The target is a bacterial EndoU nuclease domain-containing protein from Flavobacteriaceae.

Target sequence, possibly a single domain: MLPRNWSLERIKEEVAWVYENTVAKGVDPDFINSKGHKFYDGLTSEKSFRIRIEIKNENIINAHPKL

Starting antibody Fv, with heavy (H:) and light (L:) chains each numbered sequentially and target residues left unprefixed: VH: QVQLQESGPGLVKPSETLSLTCTVSGGSISSRNSNWGWIRQPPGKGLEWIGSIYYIGYTNYNPSLKSRVTISVDTSKNQFSLKMNSMTAADTAVYYCAREEGPSDSEEVFFGPSYFAYWGQGTLVTVSS VL: QSALTQPPSVSGAPGQRVAISCTGSSAKIRISNNVHWYQQLPRTAPKLLIYGNDERASGVPDRFSGSQSGTSASLVITGLQPEDEADYFCQSTLFLSFPAVFGTGTKVTVL

Predicted starting complex, target first:
């Protein structure tokens, strides 16, 4: 379960961490939806849970915890 | 349809605090996938984002204004508010509240870029001695 | 403060096509984030026209279209009409930081 005491700054840092360790390293997406959006699941910096990043045309359009 | 209406004083003295309220109707301020923002426009000039409050309770502010801005929510009144300290003549502008939405259509939208889908009519705030 | 650069004004005769550019102010700003467009008629609030680079908001005529390529985005109005005379603003977020950034604004004049 996602800790609800995370600050916005912490969320930004963890999204950036997951991006740098998945999308930026050229890993394959975990899946691609029917609209062609790519989804990347990566562990947080403390490896406590996964964050899912949604990519449309190489832009981040959503990030959320995946439990 | 979601509607937004700004309220507050139209005249503020220099160095004093601006306090504005945005009343939301036609939808809940606590709705998932909705964020709420304040934008201002000096007369005859462009738009400047002031800050936003996310439905999950986080705030994000324009770095140039962050030291003197606070955005808060009153869910019981379906309202969100702007306080801006230390007003000067340069802060004279039309102030808009807005509902933000994001480009993702995922069922779980948490953090991402957003656009201002619905706007209030705006309220002119003049800073004058 | 960072802003997205737009031409101050563009003009066209009724029925013509006009295009408005929106670019980052430096080589580090990538318009790989989603770009949104707003119309502001005189003495009114801005109204969303285009979101996510190319999606039209509800009720927006199909003569308005948006696109994004590389470091810039564009709003195109075809079949220009007198009621299109307004100010137009682009908006995006900085990569990974997500603060909202508006463009400098473009006045469209219908001749």

All structures and binding outcomes here are computed predictions, not measurements.

## Round 1

H:p.Phe111Leu/H:p.Pro113Asp changes CDR-H3, where H:Phe111 rests on the target's helical Leu8, Ile11 and Lys12, and H:Pro113 on strand residues Ile60 and Ile61. Predicted affinity rises sharply, and this becomes the baseline. H:Leu111 retains the Leu8 contact and a backbone hydrogen bond with Ala63, while H:Phe110 gains Leu8. H:Asp113 forms a backbone hydrogen bond with Ile60. Unlike proline, it has an amide hydrogen, which may help strand pairing, though either swap could be responsible.

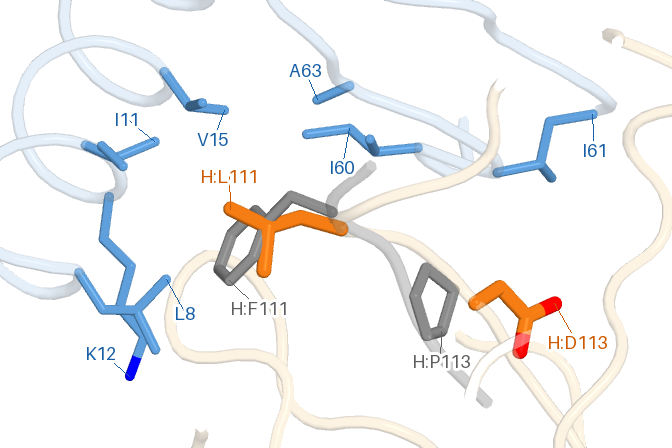
H:p.Phe111Leu/H:p.Pro113Asp near Leu8, Ile60 and Ala63, with old side chains gray, new ones orange and target residues blue. Each close-up shows one of several predicted models, with close polar atoms joined by dashes; a bond that most other predictions lack is treated as absent in the text.

## Round 2

H:p.Tyr115Phe/L:p.Pro99Asp replaces CDR-H3 and CDR-L3 residues that lack steady target contacts. Predicted affinity rises, and both swaps join the baseline. H:Phe115 stays off the target, and L:Asp99 only grazes Lys12. Charge attraction may help, but the contacts explain little.

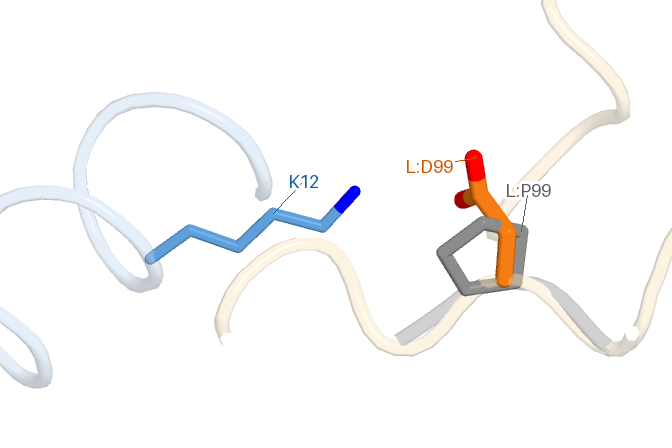
L:p.Pro99Asp beside Lys12.

## Round 3

In H:p.Ser104Tyr/L:p.Phe95Pro, the CDR-H3 serine hydrogen-bonds to Glu54 and touches Asn62, while the CDR-L3 phenylalanine lies against Tyr19 and Ile60. Predicted affinity falls steeply. H:Tyr104 reaches Ile61 but loses the Glu54 bond, L:Pro95 leaves the target, and H:Asp105 loses its salt bridge with Lys35. Both polar and hydrophobic losses probably count.

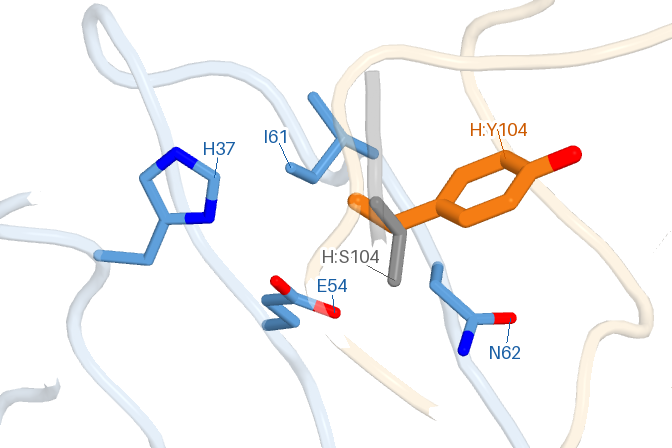
H:p.Ser104Tyr with Glu54, Ile61 and Asn62.

## Round 4

H:p.Gly57Arg/L:p.Ile29Lys adds positive charges in CDR-H2 and CDR-L1, where neither original residue steadily touches the target. Predicted affinity holds about level, so the baseline stays. H:Arg57 hydrogen-bonds to the Arg4 backbone, but neighboring H:Tyr58 loses its bond to the Trp6 backbone, perhaps an even trade. L:Lys29 finds no partner.

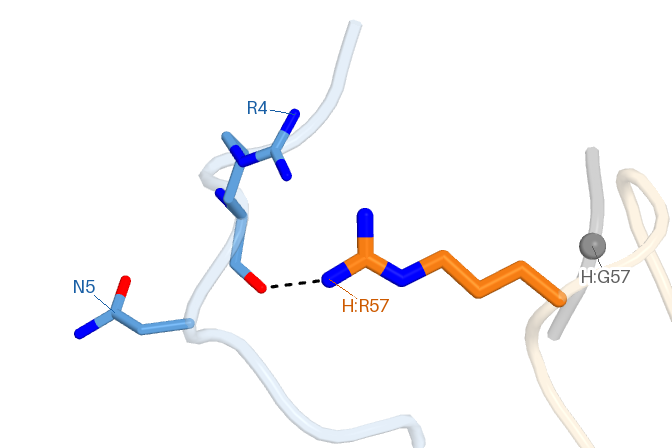
H:p.Gly57Arg near Arg4 and Asn5.

## Round 5

H:p.Ile56Gly/H:p.Leu111Phe removes a CDR-H2 side chain that brushes Leu2 and restores the ring where leucine meets Leu8. The result is a large fall in predicted affinity. H:Phe111 keeps the leucine's contacts, but H:Phe110 loses Leu8 and H:Tyr58 loses Trp6 and Ser7. The ring may crowd its neighbor, or the glycine, now out of contact, may loosen CDR-H2.

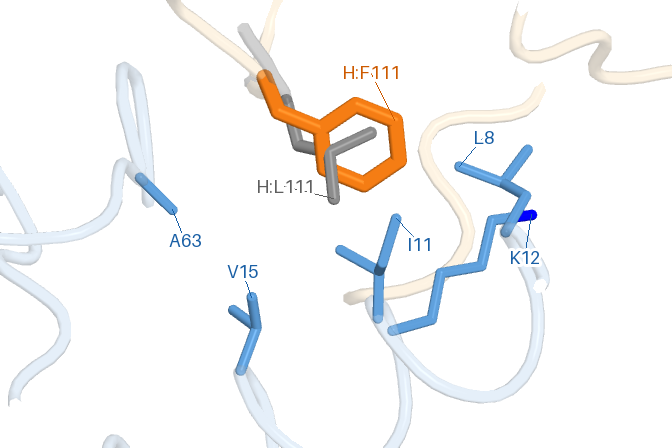
H:p.Leu111Phe among Leu8, Ile11 and Ala63.

## Round 6

H:p.Thr59Asn/L:p.Phe98Leu alters a CDR-H2 threonine that skims Leu8 and a CDR-L3 ring seated on Val15 and Ile60. Predicted affinity falls far below the baseline. H:Asn59 remains marginal, L:Leu98 touches Lys12 instead, and H:Phe110 loses Leu8 and Ile11. Leucine may be too small to bridge helix and strand, though its effect is not isolated.

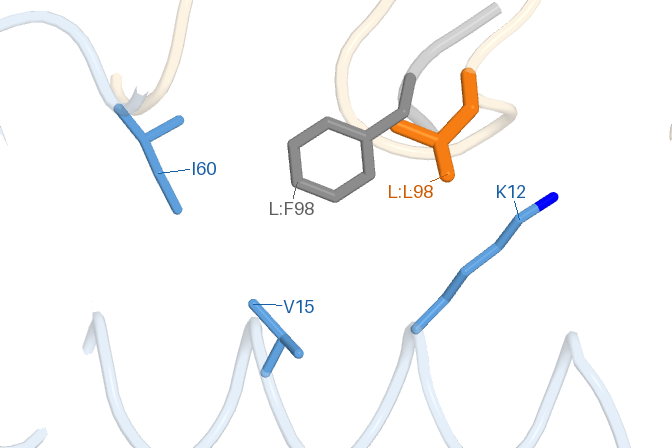
L:p.Phe98Leu with Lys12, Val15 and Ile60.

## Round 7

H:p.Ser104Val/H:p.Gly112Phe replaces the serine bonded to Glu54 and a CDR-H3 glycine lying lightly along Ile60, Ile61 and Asn62. Predicted affinity falls heavily. Both new side chains touch Asn62, but the Glu54 bond, the Lys35 salt bridge and H:Glu108's backbone bond to Asn62 disappear. Valine has no hydroxyl, and the ring may disturb the loop's fit along the strand.

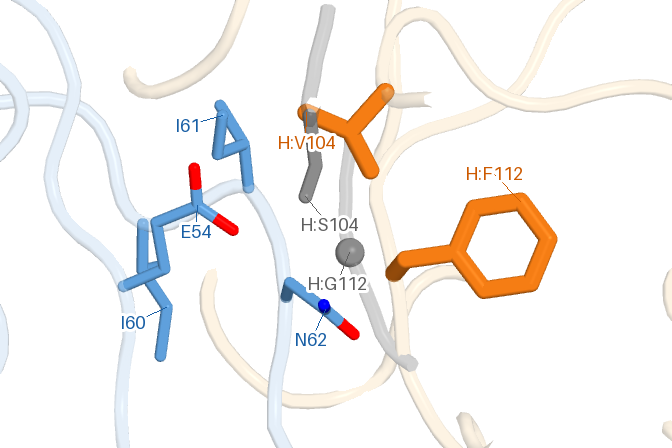
H:p.Ser104Val/H:p.Gly112Phe near Glu54, Ile61 and Asn62.

## Round 8

H:p.Asn60Asp/H:p.Phe115Gly changes a CDR-H2 asparagine that touches Leu8 and hydrogen-bonds to Lys12, plus a phenylalanine away from the target. A steep fall in predicted affinity follows. The binder shifts position, and H:Asp60 keeps Leu8 but loses the Lys12 bond despite its complementary charge. H:Gly115 makes no contact and may leave CDR-H3 less supported.

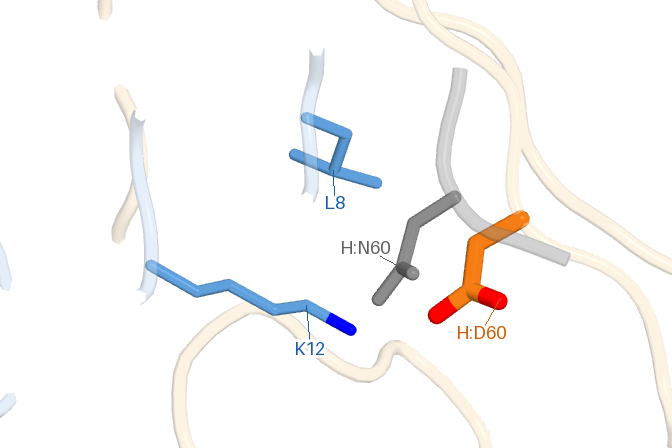
H:p.Asn60Asp beside Leu8 and Lys12.

## Round 9

H:p.Phe110Leu/H:p.Gly112Tyr exchanges the CDR-H3 ring spanning Leu8, Ile11, His64 and Pro65, and the glycine beside the strand. Predicted affinity falls sharply. H:Leu110 no longer reaches Leu8 or Pro65, H:Tyr112 meets Asn62, and H:Asp113's backbone bond moves from Ile60 to Ile61. Reduced hydrophobic coverage and crowding at the strand are both plausible causes.

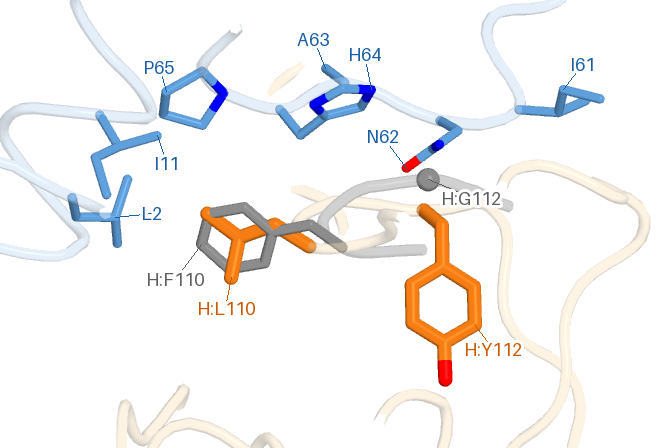
H:p.Phe110Leu/H:p.Gly112Tyr with Ile11, Asn62, His64 and Pro65.

## Round 10

H:p.Leu111Phe/L:p.Thr93Leu pairs a change at the Leu8 contact with one at a CDR-L3 position off the interface. Predicted affinity falls. H:Phe111 adds Ile11, but H:Phe110 trades Leu8 for Leu2, and L:Leu93 stays clear of the target. Adjacent rings may compete for the helix surface.

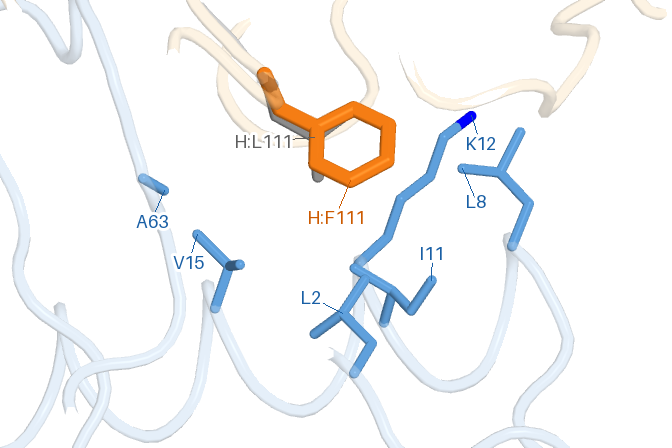
H:p.Leu111Phe with Leu2, Leu8 and Ile11.

## Round 11

H:p.Ser104Phe/H:p.Glu108Ser replaces the Glu54 partner and a CDR-H3 glutamate whose backbone bonds to Asn62. The fall in predicted affinity is large. H:Ser108 preserves that backbone bond and touches His64. H:Phe104 lies on Ile61 and Asn62 but cannot hydrogen-bond to Glu54, making it the likelier cause.

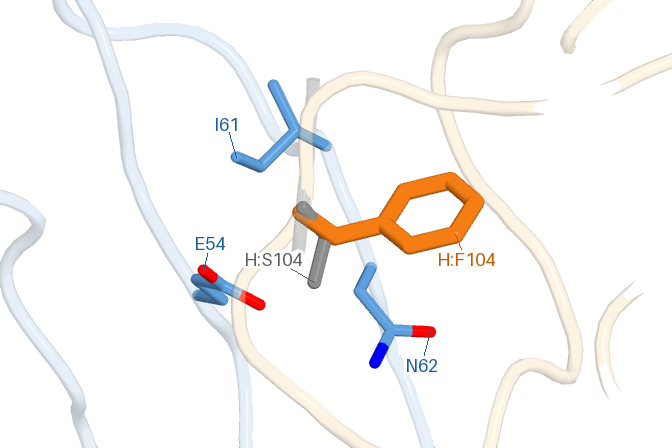
H:p.Ser104Phe near Glu54, Ile61 and Asn62.

## Round 12

L:p.Ser32Gly/L:p.Ser97Thr changes a CDR-L1 serine grazing Asn59 and a CDR-L3 serine whose backbone bonds to Lys12. Predicted affinity is essentially unchanged, and neither swap is kept. L:Gly32 gains a backbone bond to Asn59, and L:Thr97 preserves the one to Lys12. These main-chain contacts seem to tolerate modest side-chain changes.

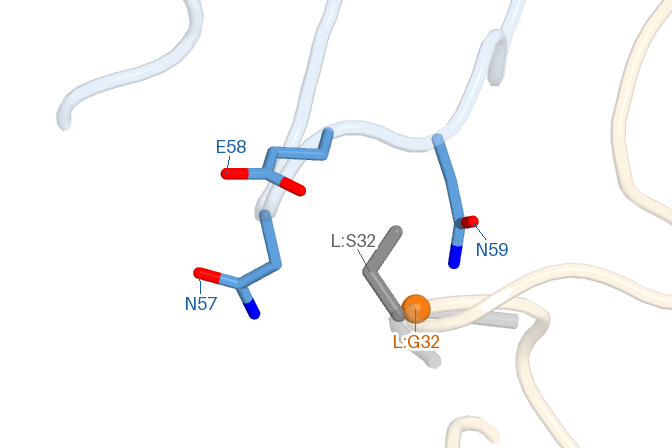
L:p.Ser32Gly beside Asn57, Glu58 and Asn59.

## Round 13

H:p.Asp105Ile/H:p.Leu111Tyr replaces the CDR-H3 aspartate paired with Lys35 and the leucine that touches Leu8 and bonds to Ala63. Predicted affinity falls a long way. The binding pose changes: H:Ile105 lands on Leu8, H:Tyr111 moves to Ile60, Ile61 and Asn62, and H:Ser104 loses Glu54. Removing the charge and enlarging the leucine may each unseat the loop.

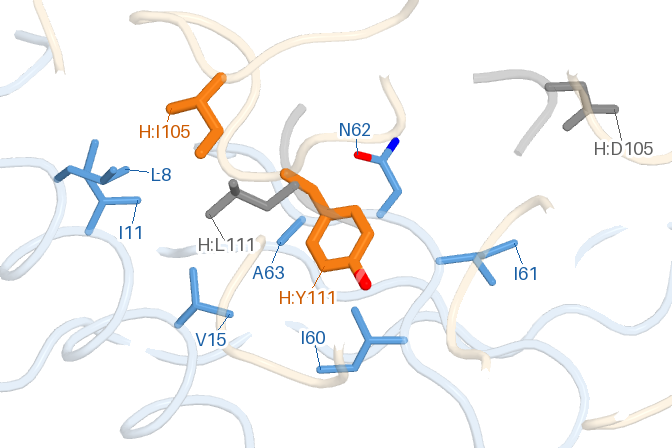
H:p.Asp105Ile/H:p.Leu111Tyr with Leu8, Ile60, Ile61 and Asn62.

## Round 14

H:p.Tyr55Asn/H:p.Leu111Phe changes a CDR-H2 tyrosine without steady contacts and the leucine on Leu8. Predicted affinity falls. H:Asn55 stays off the target, H:Phe111 moves onto Ile11 and Val15, and H:Phe110 loses Leu8 and Ile11. Each return to phenylalanine has cost H:Phe110 its Leu8 contact, which suggests crowding, although a second swap was always present.

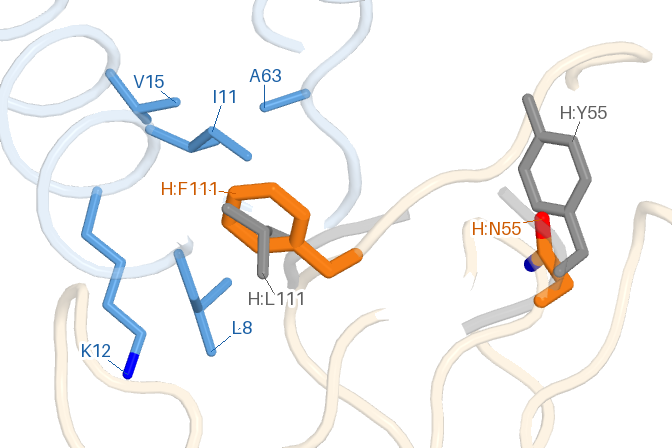
H:p.Leu111Phe/H:p.Tyr55Asn with Leu8, Ile11 and Val15.

## Round 15

H:p.Ser104Ala/L:p.Phe95Leu trims the serine bonded to Glu54 and the ring on Tyr19 and Ile60. Here predicted affinity falls. L:Leu95 keeps both contacts, while H:Ala104 keeps Asn62 but loses the Glu54 bond. Since even a small replacement accompanies a fall, the serine's hydroxyl probably matters beyond its size.

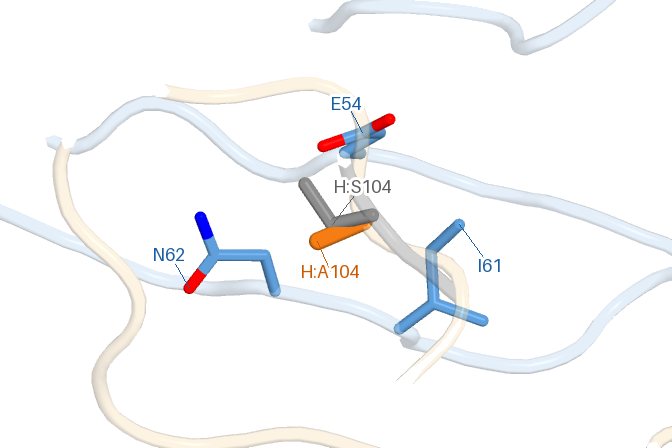
H:p.Ser104Ala near Glu54, Ile61 and Asn62.

## The final design

The best design is the round 2 baseline, carrying H:p.Phe111Leu/H:p.Pro113Asp/H:p.Tyr115Phe/L:p.Pro99Asp. Its predicted affinity is far above the start's, and its interface is modelled with confidence.

Final sequence: VH: QVQLQESGPGLVKPSETLSLTCTVSGGSISSRNSNWGWIRQPPGKGLEWIGSIYYIGYTNYNPSLKSRVTISVDTSKNQFSLKMNSMTAADTAVYYCAREEGPSDSEEVFLGDSFFAYWGQGTLVTVSS VL: QSALTQPPSVSGAPGQRVAISCTGSSAKIRISNNVHWYQQLPRTAPKLLIYGNDERASGVPDRFSGSQSGTSASLVITGLQPEDEADYFCQSTLFLSFDAVFGTGTKVTVL

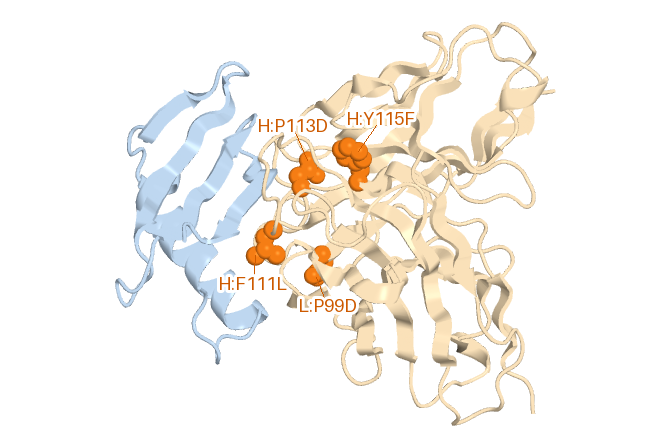
The whole final complex, with the target pale blue, the binder pale orange and changed side chains as orange spheres.

## What the target wants

The predictions favor hydrophobic coverage of the target's helix and the strand beside it, although paired swaps leave each position's share uncertain. Aromatic H:Tyr58 and H:Phe110, with the smaller H:Leu111, cover the Leu8 and Ile11 patch. L:Phe95 and L:Phe98 link Tyr19 and Val15 to Ile60.

Along the strand, they favor backbone hydrogen bonds from H:Glu108 and H:Phe110 to Asn62, H:Leu111 to Ala63 and H:Asp113 to Ile60, with glycine at H:112. The preferred polar partners are H:Ser104's small hydroxyl for Glu54, H:Asp105's negative charge for Lys35 and H:Asn60's amide for Lys12.

The predictions argue against aromatic rings at H:111 or H:112, replacing H:Ser104, shrinking H:Phe110, L:Phe95 or L:Phe98, and glycine at H:115. Extra peripheral hydrogen bonds, such as those to Arg4 or Asn59, bring no predicted gain.